The starting design is a 123-residue nanobody that sits across loops and neighbouring strands of its target, a bacterial Cupin 2 domain-containing protein. All structures here are computed, and every statement about binding comes from a prediction rather than a measurement.

Target sequence: MPDNGNLLDRLPPPGGDESFDTLFERAGTRIERIVSHGHASPPGFWYDQEQAEWVIVVQGEAVLAFADGERREMRAGDWVTIAPHRRHRVESTGPATVWLAVHVDS

Starting design: DVQLVESGGGLVQAGGSLRLSCAASGFTISSGMMYWGRQAPGKGREWVSGIRLSDGISYYASSVKGRFTISRDNAKNTLYLQMNNLKPEDTALYYCATHKPGNGATSDDDFYWGQGTQVTVSS

Co-folded model of the target and the binder:
């Protein structure tokens, strides 16, 4: 893995798949860049993760939905912490949306 | 043209195992997400499992976690679902799916779907 970079460099072009790039991984911590271009979770699909997640929208916009009914509209600079096993899904993303996600063992 | 063709279904006794395959053509399975879903008679579709193609990180519905394993073989351009400790309630048409480019995921039309392979679990 490279030891430096810029989250906004070398973004995948629109029209392709959502991308996931691991930037750092050690001892129960994983940091990744996610690039979305209008991508969203399938209707009825919920993420249920063992690690806690801290995620920020670096560029663009997104809406996260949680199984308990909470919705979070996120724009650049907005972040959220997602507890382990808190079911969530990506309801929508804007074009060229860049996320940074940090996954940590609890 | 994108095609997804499932195989490996069949009749199995409760407690048994099956491995489903989804052969992909018209794209290379290397990025994005792919999914397994199922539909039991008279019920709506439900998602069973998903996998991130770039790194293999996978997700499961609570009803199958610990019993089913999603995987892929990039050299064969094929997605798999290993199903262990099968139960009668697992009886369903199983299908694989992936996102169409550039669309949100608000309806079935936002995905490419396979035709499905039938799994029947007898008691």
């Amino acid at each position: 893995m490279p030891d430096n970079g810029n989250l906004l460099d070398r973004l995948p072009p629109p029209g392709g798949d959502e991308s996931f790039d691991t930037l750092f991984e050690r001892a129960g911590t994983r940091i990744e860049r996610i690039v979305s271009h209008g991508h969203a979770s399938p209707p009825g699909f919920w993420y249920d993760q063992e690690q806690a997640e801290w995620v920020i929208v670096v560029q663009g916009e997104a809406v996260l939905a949680f199984a308990d009914g909470e919705r979070r509209e996120m724009r650049a600079g907005d972040w959220v912490t997602i507890a382990p096993h808190r079911r969530h899904r990506v309801e929508s993303t804007g074009p060229a949306t860049v996320w940074l996600a940090v996954h940590v063992d609890s | 043209d994108v095609q997804l063709v499932e195989s490996g279904g069949g009749l199995v006794q409760a407690g048994g195992s099956l491995r489903l395959s989804c052969a992909a053509s018209g794209f290379t399975i290397s990025s994005g997400m792919m999914y397994w879903g199922r539909q039991a008679p008279g019920k709506g579709r439900e998602w069973v499992s998903g996998i991130r193609l770039s790194d293999g990180i996978s997700y499961y519905a609570s009803s199958v976690k610990g019993r089913f394993t999603i995987s892929r073989d990039n050299a064969k351009n094929t997605l798999y679902l290993q199903m262990n400790n099968l139960k009668p309630e697992d009886t369903a048409l199983y299908y694989c799916a992936t996102h169409k480019p550039g669309n949100g995921a608000t309806s079935d039309d936002d995905f490419y779907w396979g035709q499905g392979t039938q799994v029947t679990v007898s008691s």

Numbering is sequential along each chain. The binder's Tyr35, Trp47 and Phe111 cover the target loop from Pro42 to Phe45, and its Met33 and Tyr59 meet target Tyr47. In CDR2, Arg52 lies against target Phe20 and forms a salt bridge with target Glu32. This design is the first template, and any mutant that improves on the template replaces it.

Asn103Ala with Gly104Ala vs. the template: weaker predicted binding. In the template's CDR3, Asn103 grazes target Gly38 and His39, and Gly104 shares a backbone hydrogen bond with that glycine. The mutant cannot be placed reliably, so its contacts offer no explanation.

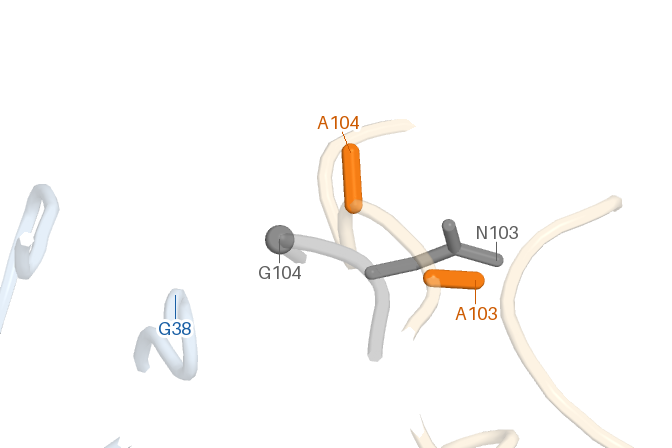
Asn103Ala and Gly104Ala overlaid on the template's pose near target Gly38, with old side chains gray, new ones orange and the target blue. The close-ups each come from a single predicted structure, whose polar contacts are dashed; the description keeps to bonds found in a majority of the models.

Relative to the template, Arg52Tyr with Ser54Ile makes the nanobody a poorer predicted binder. No dependable pose emerges. Tyrosine cannot replace the charge that CDR2 offers target Glu32, a plausible cost, though the binder also changes Ser54, which hydrogen-bonds to the backbone of target Phe20.

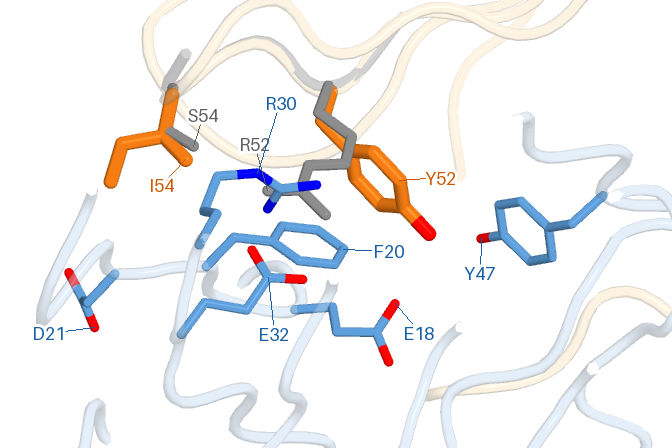
Arg52Tyr and Ser54Ile overlaid on the template's pose, with target Phe20, Arg30 and Glu32.

The Ser31Lys, Ile57Val mutant is predicted to lose affinity. Its placement is uncertain, but it removes the CDR1 hydroxyl that bonds to target Asp17 and shortens the CDR2 side chain resting on target Arg30. Either could matter.

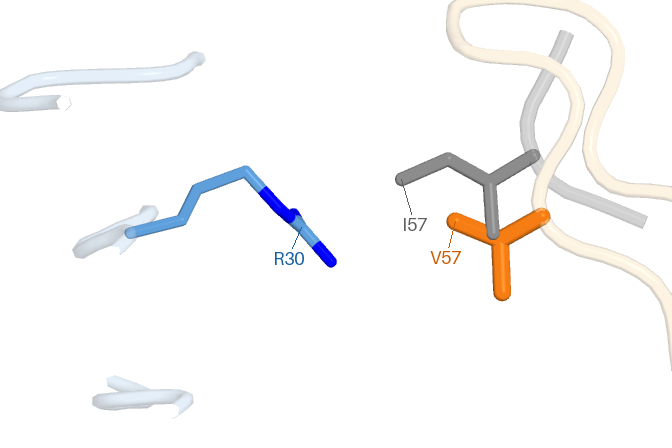
Ile57Val beside target Arg30.

Carrying Gly50Ile and Asp55Thr in CDR2, the binder is expected to attach less firmly. Threonine removes a negative charge near target Glu32, which might seem helpful, while isoleucine adds bulk where glycine just reaches target Phe45. Crowding is possible, but there is no trustworthy pose to confirm it.

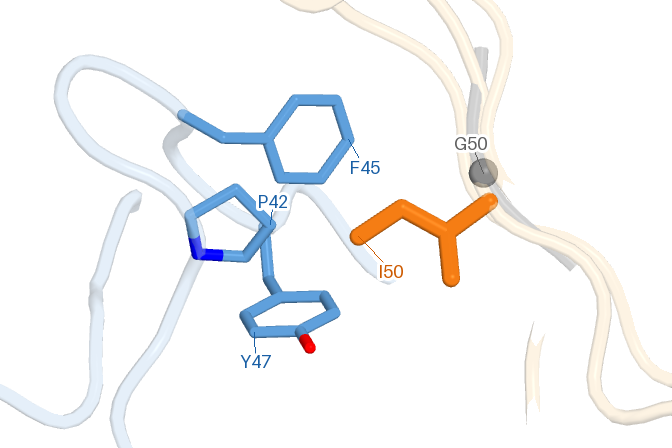
Gly50Ile with target Pro42, Phe45 and Tyr47.

With Gly104Val and Thr106Ser in CDR3, binding is expected to increase greatly, and this mutant becomes the template. The contacts do not explain the gain. Binder Val104 only brushes target Gly38, without the former backbone hydrogen bond, and Ser106 meets target Pro43 as lightly as threonine does. Binder Met33 also loses its packing against target Phe20.

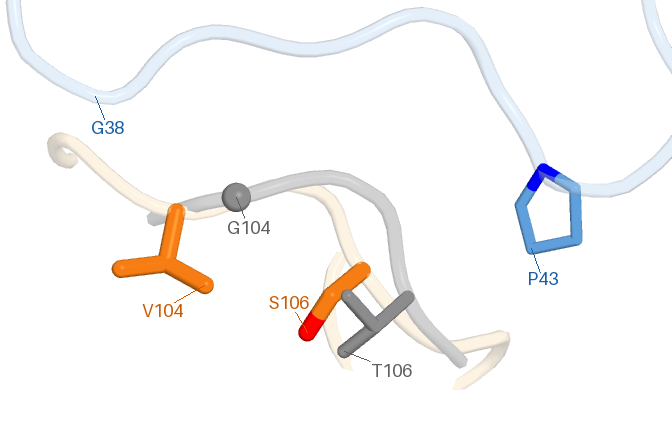
Gly104Val and Thr106Ser with target Gly38 and Pro43.

Tyr35Val with Arg52Met vs. the new template: much weaker in the prediction, with no reliable pose. Valine is probably too small to replace the CDR1 ring lying against target Pro42 and Phe45. Methionine keeps a long side chain in CDR2 but cannot form the salt bridge with target Glu32.

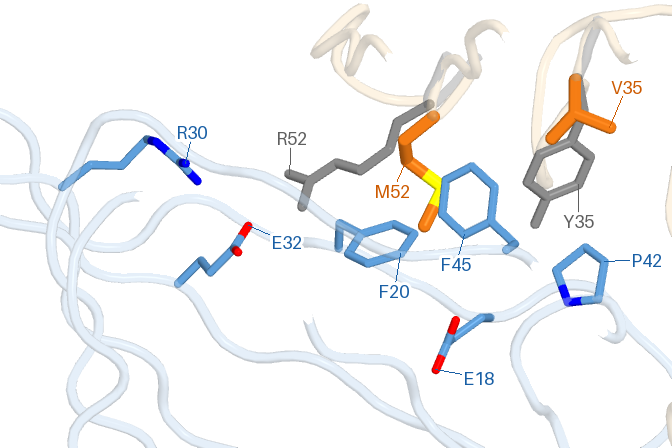
Tyr35Val and Arg52Met overlaid on the template's pose, with target Phe20, Glu32, Pro42 and Phe45.

Relative to the template, Gly32Lys with Ser106Trp gives a far poorer predicted binder. Gly32 in CDR1 skims target Asp17 and Glu18, and Ser106 in CDR3 skims target Pro43. Lysine would complement those acids, but one or both larger side chains may not fit. The mutant's position remains unresolved.

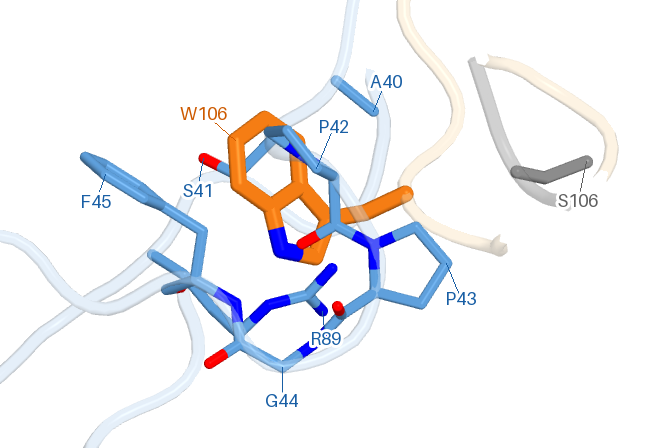
Ser106Trp overlaid on the template's pose, with target Ala40 through Phe45.

The Gly32Val, Asp55Glu, Tyr59Arg mutant is predicted to lose a great deal of affinity and has no settled pose. It removes the CDR2 ring that lies against target Tyr47 and Gln49, lengthens an acid already near target Glu32, and branches a CDR1 glycine. Their effects cannot be separated.

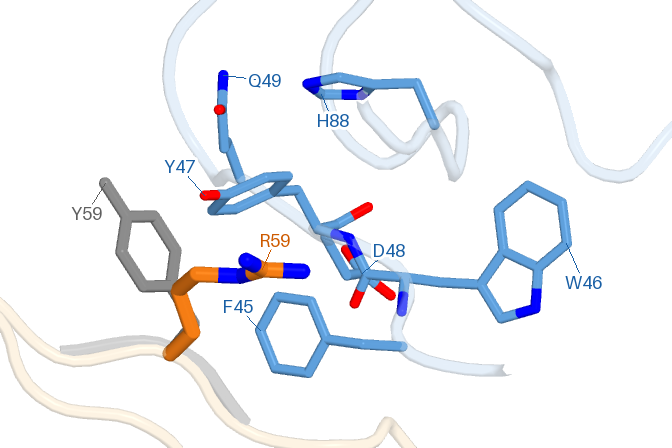
Tyr59Arg overlaid on the template's pose, with target Phe45, Tyr47 and Gln49.

Carrying Ser54Gln and Val104Ala, the binder is expected to attach more firmly, and both substitutions enter the template. Binder Ser54 has only marginal contact with target Phe20 at this stage, whereas the longer glutamine lies against that residue and hydrogen-bonds to its backbone. This may account for the gain, although binder Ala104, lightly touching target Gly38 and Ala40, could contribute.

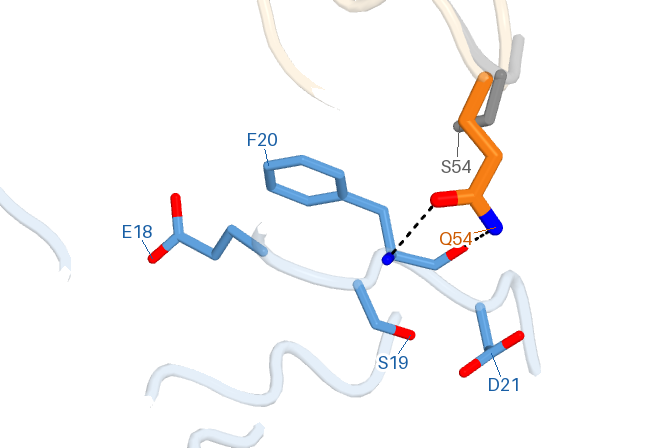
Ser54Gln with target Glu18 through Asp21.

With Ile57Leu and Ser106Thr, binding is expected to decrease relative to the template. The differently branched leucine keeps little of the contact with target Arg30, and binder Met33 loses its packing against target Tyr47. These losses may be responsible, since binder residue 106 grazes target Pro43 either way.

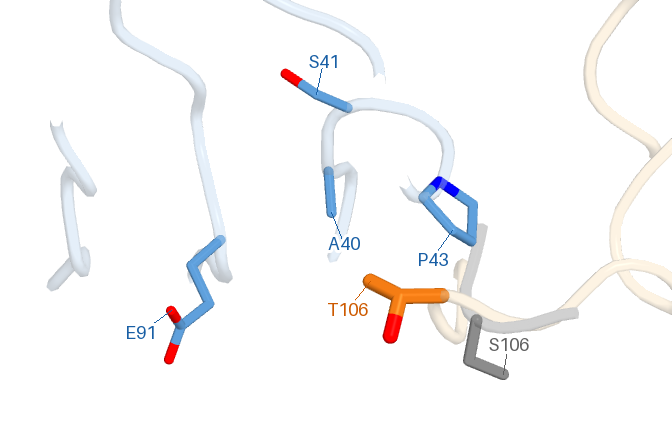
Ser106Thr with target Ala40, Ser41 and Pro43.

Tyr35Ile with Ile57Glu vs. the template: far weaker computed binding. The complex is too uncertain to read. Isoleucine lacks the flat aromatic face that CDR1 presents to target Pro42 and Phe45. Glutamate could in principle pair with target Arg30, but it replaces a hydrophobic contact there.

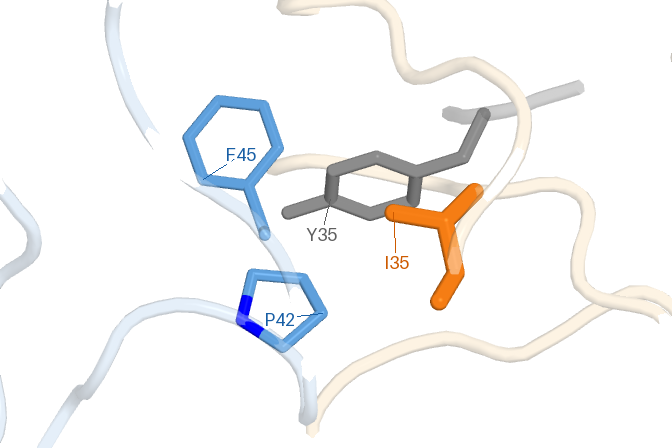
Tyr35Ile with target Pro42 and Phe45.

Relative to the template, Gly32Arg, Arg52Trp and Tyr59Asn make the nanobody a much poorer predicted binder, with no credible placement. The binder gives up both its charge partner for target Glu32 and its ring against target Tyr47 and Gln49, while gaining bulk in CDR1. Any of these could contribute.

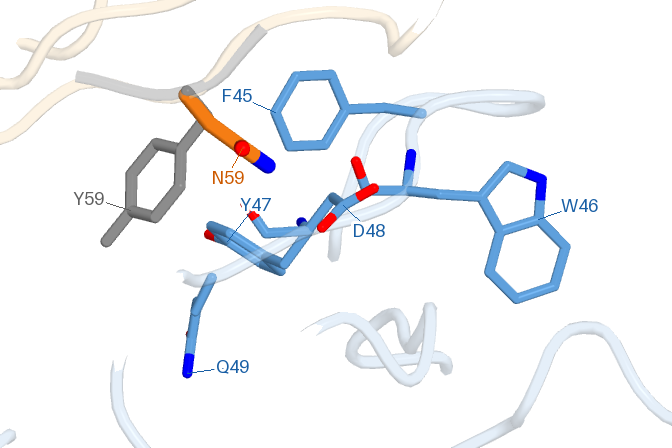
Tyr59Asn overlaid on the template's pose, with target Phe45, Tyr47 and Gln49.

The Met33Tyr, Ala105Tyr mutant is predicted to suffer a large loss of affinity. In the template, Met33 of CDR1 rests on target Tyr47 and Ala105 of CDR3 on target Ala40. Rigid rings may be too large for one or both sites, though no firm pose is available to check.

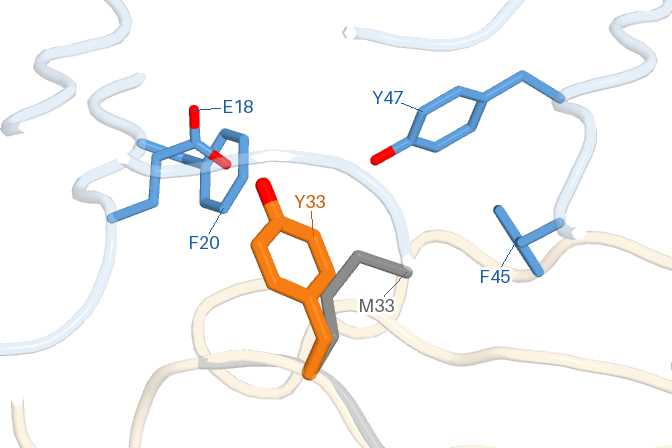
Met33Tyr overlaid on the template's pose, with target Phe20, Phe45 and Tyr47.

Carrying Ser31His and His99Phe, the binder is expected to attach less firmly. His31 in CDR1 still contacts target Asp17 but lacks serine's hydrogen bond. In CDR3, Phe99 leans on target His39 instead of Pro42, and binder Ile57 no longer rests on target Arg30. The new contact apparently does not repay these losses.

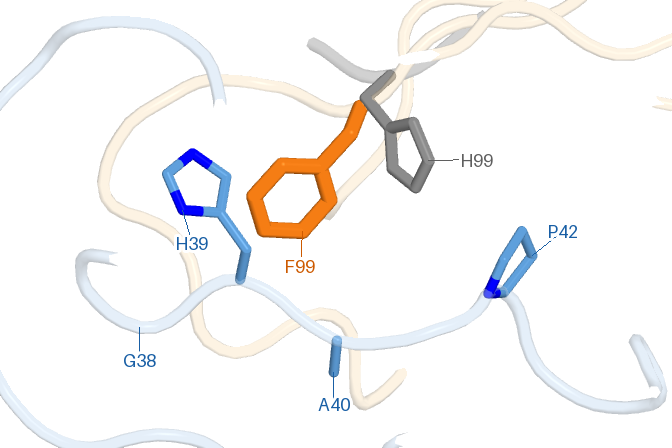
His99Phe with target His39 and Pro42.

With Gln54Asn, His99Ile and Asn103Ala, binding is expected to increase, and all three are carried forward. Binder Asn54 keeps the hydrogen bond to the backbone of target Phe20 while giving up glutamine's packing. In CDR3, Ile99 keeps the contact with target Pro42, and Ala103 just reaches target His39. Between them, binder Pro101 now lies against target Gly16, and binder Gly102 forms a backbone hydrogen bond with it. A better seated CDR3 may explain the gain, but no single substitution can be credited.

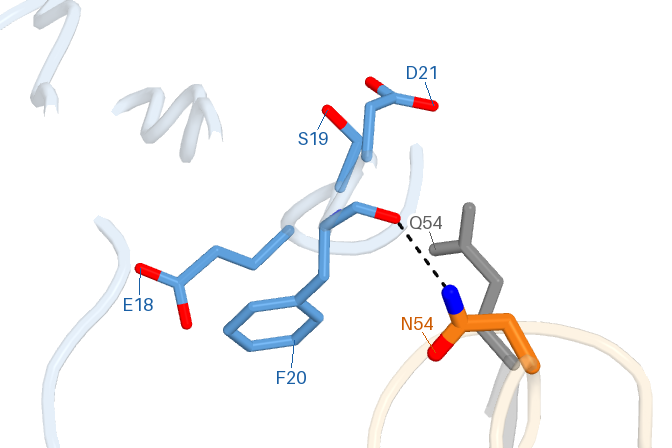
Gln54Asn with target Glu18 through Asp21.

Met33Lys, Ile57Arg and Pro101Asn vs. the template: weaker predicted binding. This is despite new salt bridges from binder Lys33 to target Asp17 and Glu18 and from binder Arg57 to target Glu25, plus new backbone hydrogen bonds from CDR3. Arg57 also brings a like charge close to target Arg30, and binder Asn101 only skims target Gly15 and Gly16. The binder loses packing between its residues 33, 59 and 99 and target Tyr47, Phe45 and Pro42, respectively, along with the Ser31 hydrogen bond. The added polar contacts seem not to compensate.

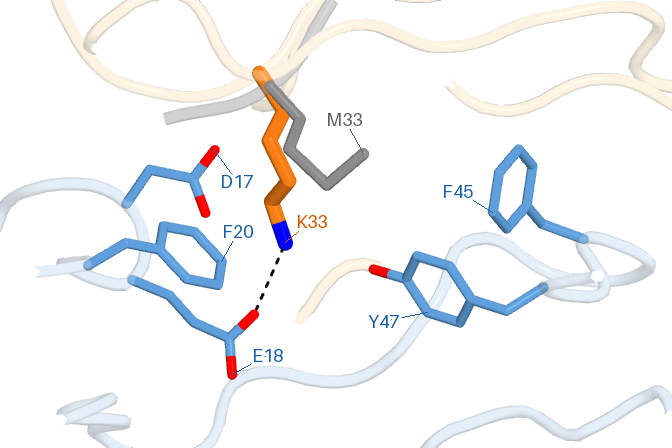
Met33Lys with target Asp17, Glu18, Phe20 and Tyr47.

Relative to the template, Gly50Met with Arg52His gives a far poorer predicted binder. In CDR2, His52 stays against target Phe20 but loses the salt bridge with target Glu32. Binder Met50 reaches target Phe45 and Tyr47, and binder Ala104 gains a backbone hydrogen bond to target Ala40. However, the binder's Met33, Tyr59 and Ile99 lose their packing against target Tyr47, Phe45 and Pro42, suggesting that the added bulk displaces existing contacts.

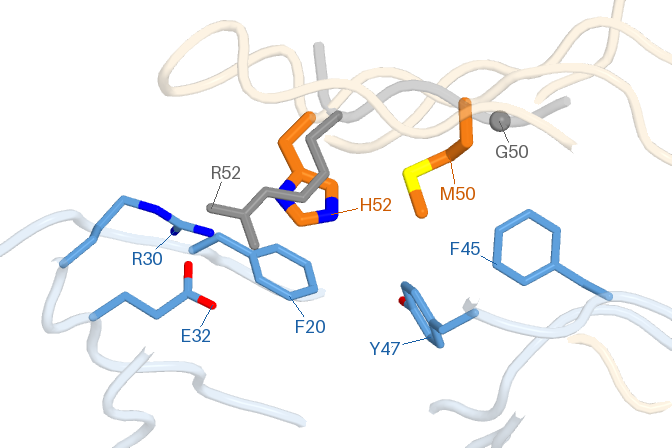
Gly50Met and Arg52His with target Phe20, Glu32, Phe45 and Tyr47.

The highest-ranked design is predicted to bind far better than the start and has a confidently modelled interface. It differs by Ser54Asn, His99Ile, Asn103Ala, Gly104Ala and Thr106Ser. The two alanines are unfavorable as a pair in the starting design, so their effect appears to depend on the surrounding sequence.

Final design: DVQLVESGGGLVQAGGSLRLSCAASGFTISSGMMYWGRQAPGKGREWVSGIRLNDGISYYASSVKGRFTISRDNAKNTLYLQMNNLKPEDTALYYCATIKPGAAASSDDDFYWGQGTQVTVSS

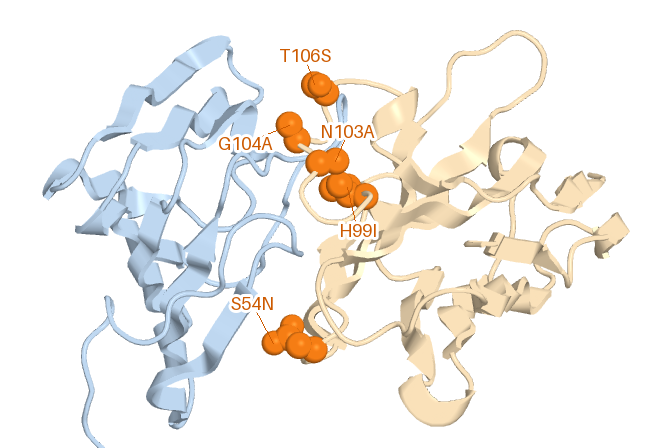
The final complex, with the target pale blue, the binder pale orange and side chains that differ from the start as orange spheres.

For this target, the predictions favor aromatic and hydrophobic cover over its Pro42 to Tyr47 stretch, supplied by the binder's Tyr35, Trp47, Tyr59 and Phe111 together with Met33 and Ile99. Along the strands, they favor binder Arg52 against target Phe20 and Glu32, an amide at binder position 54 bonding to the Phe20 backbone, and binder Ile57 against target Arg30. At the edges, the best design pairs its Ser31 with target Asp17, its Pro101 and Gly102 with target Gly16, and its Lys65 with target Glu50, and keeps its residues 103 to 106 small.

The predictions disfavor mutants that replace binder Arg52, remove the rings at binder positions 35 or 59, add bulk at 32, 50, 105 or 106, or trade hydrophobic side chains at 33 and 57 for charges. Every mutant combines substitutions, so these preferences for individual positions remain inferences.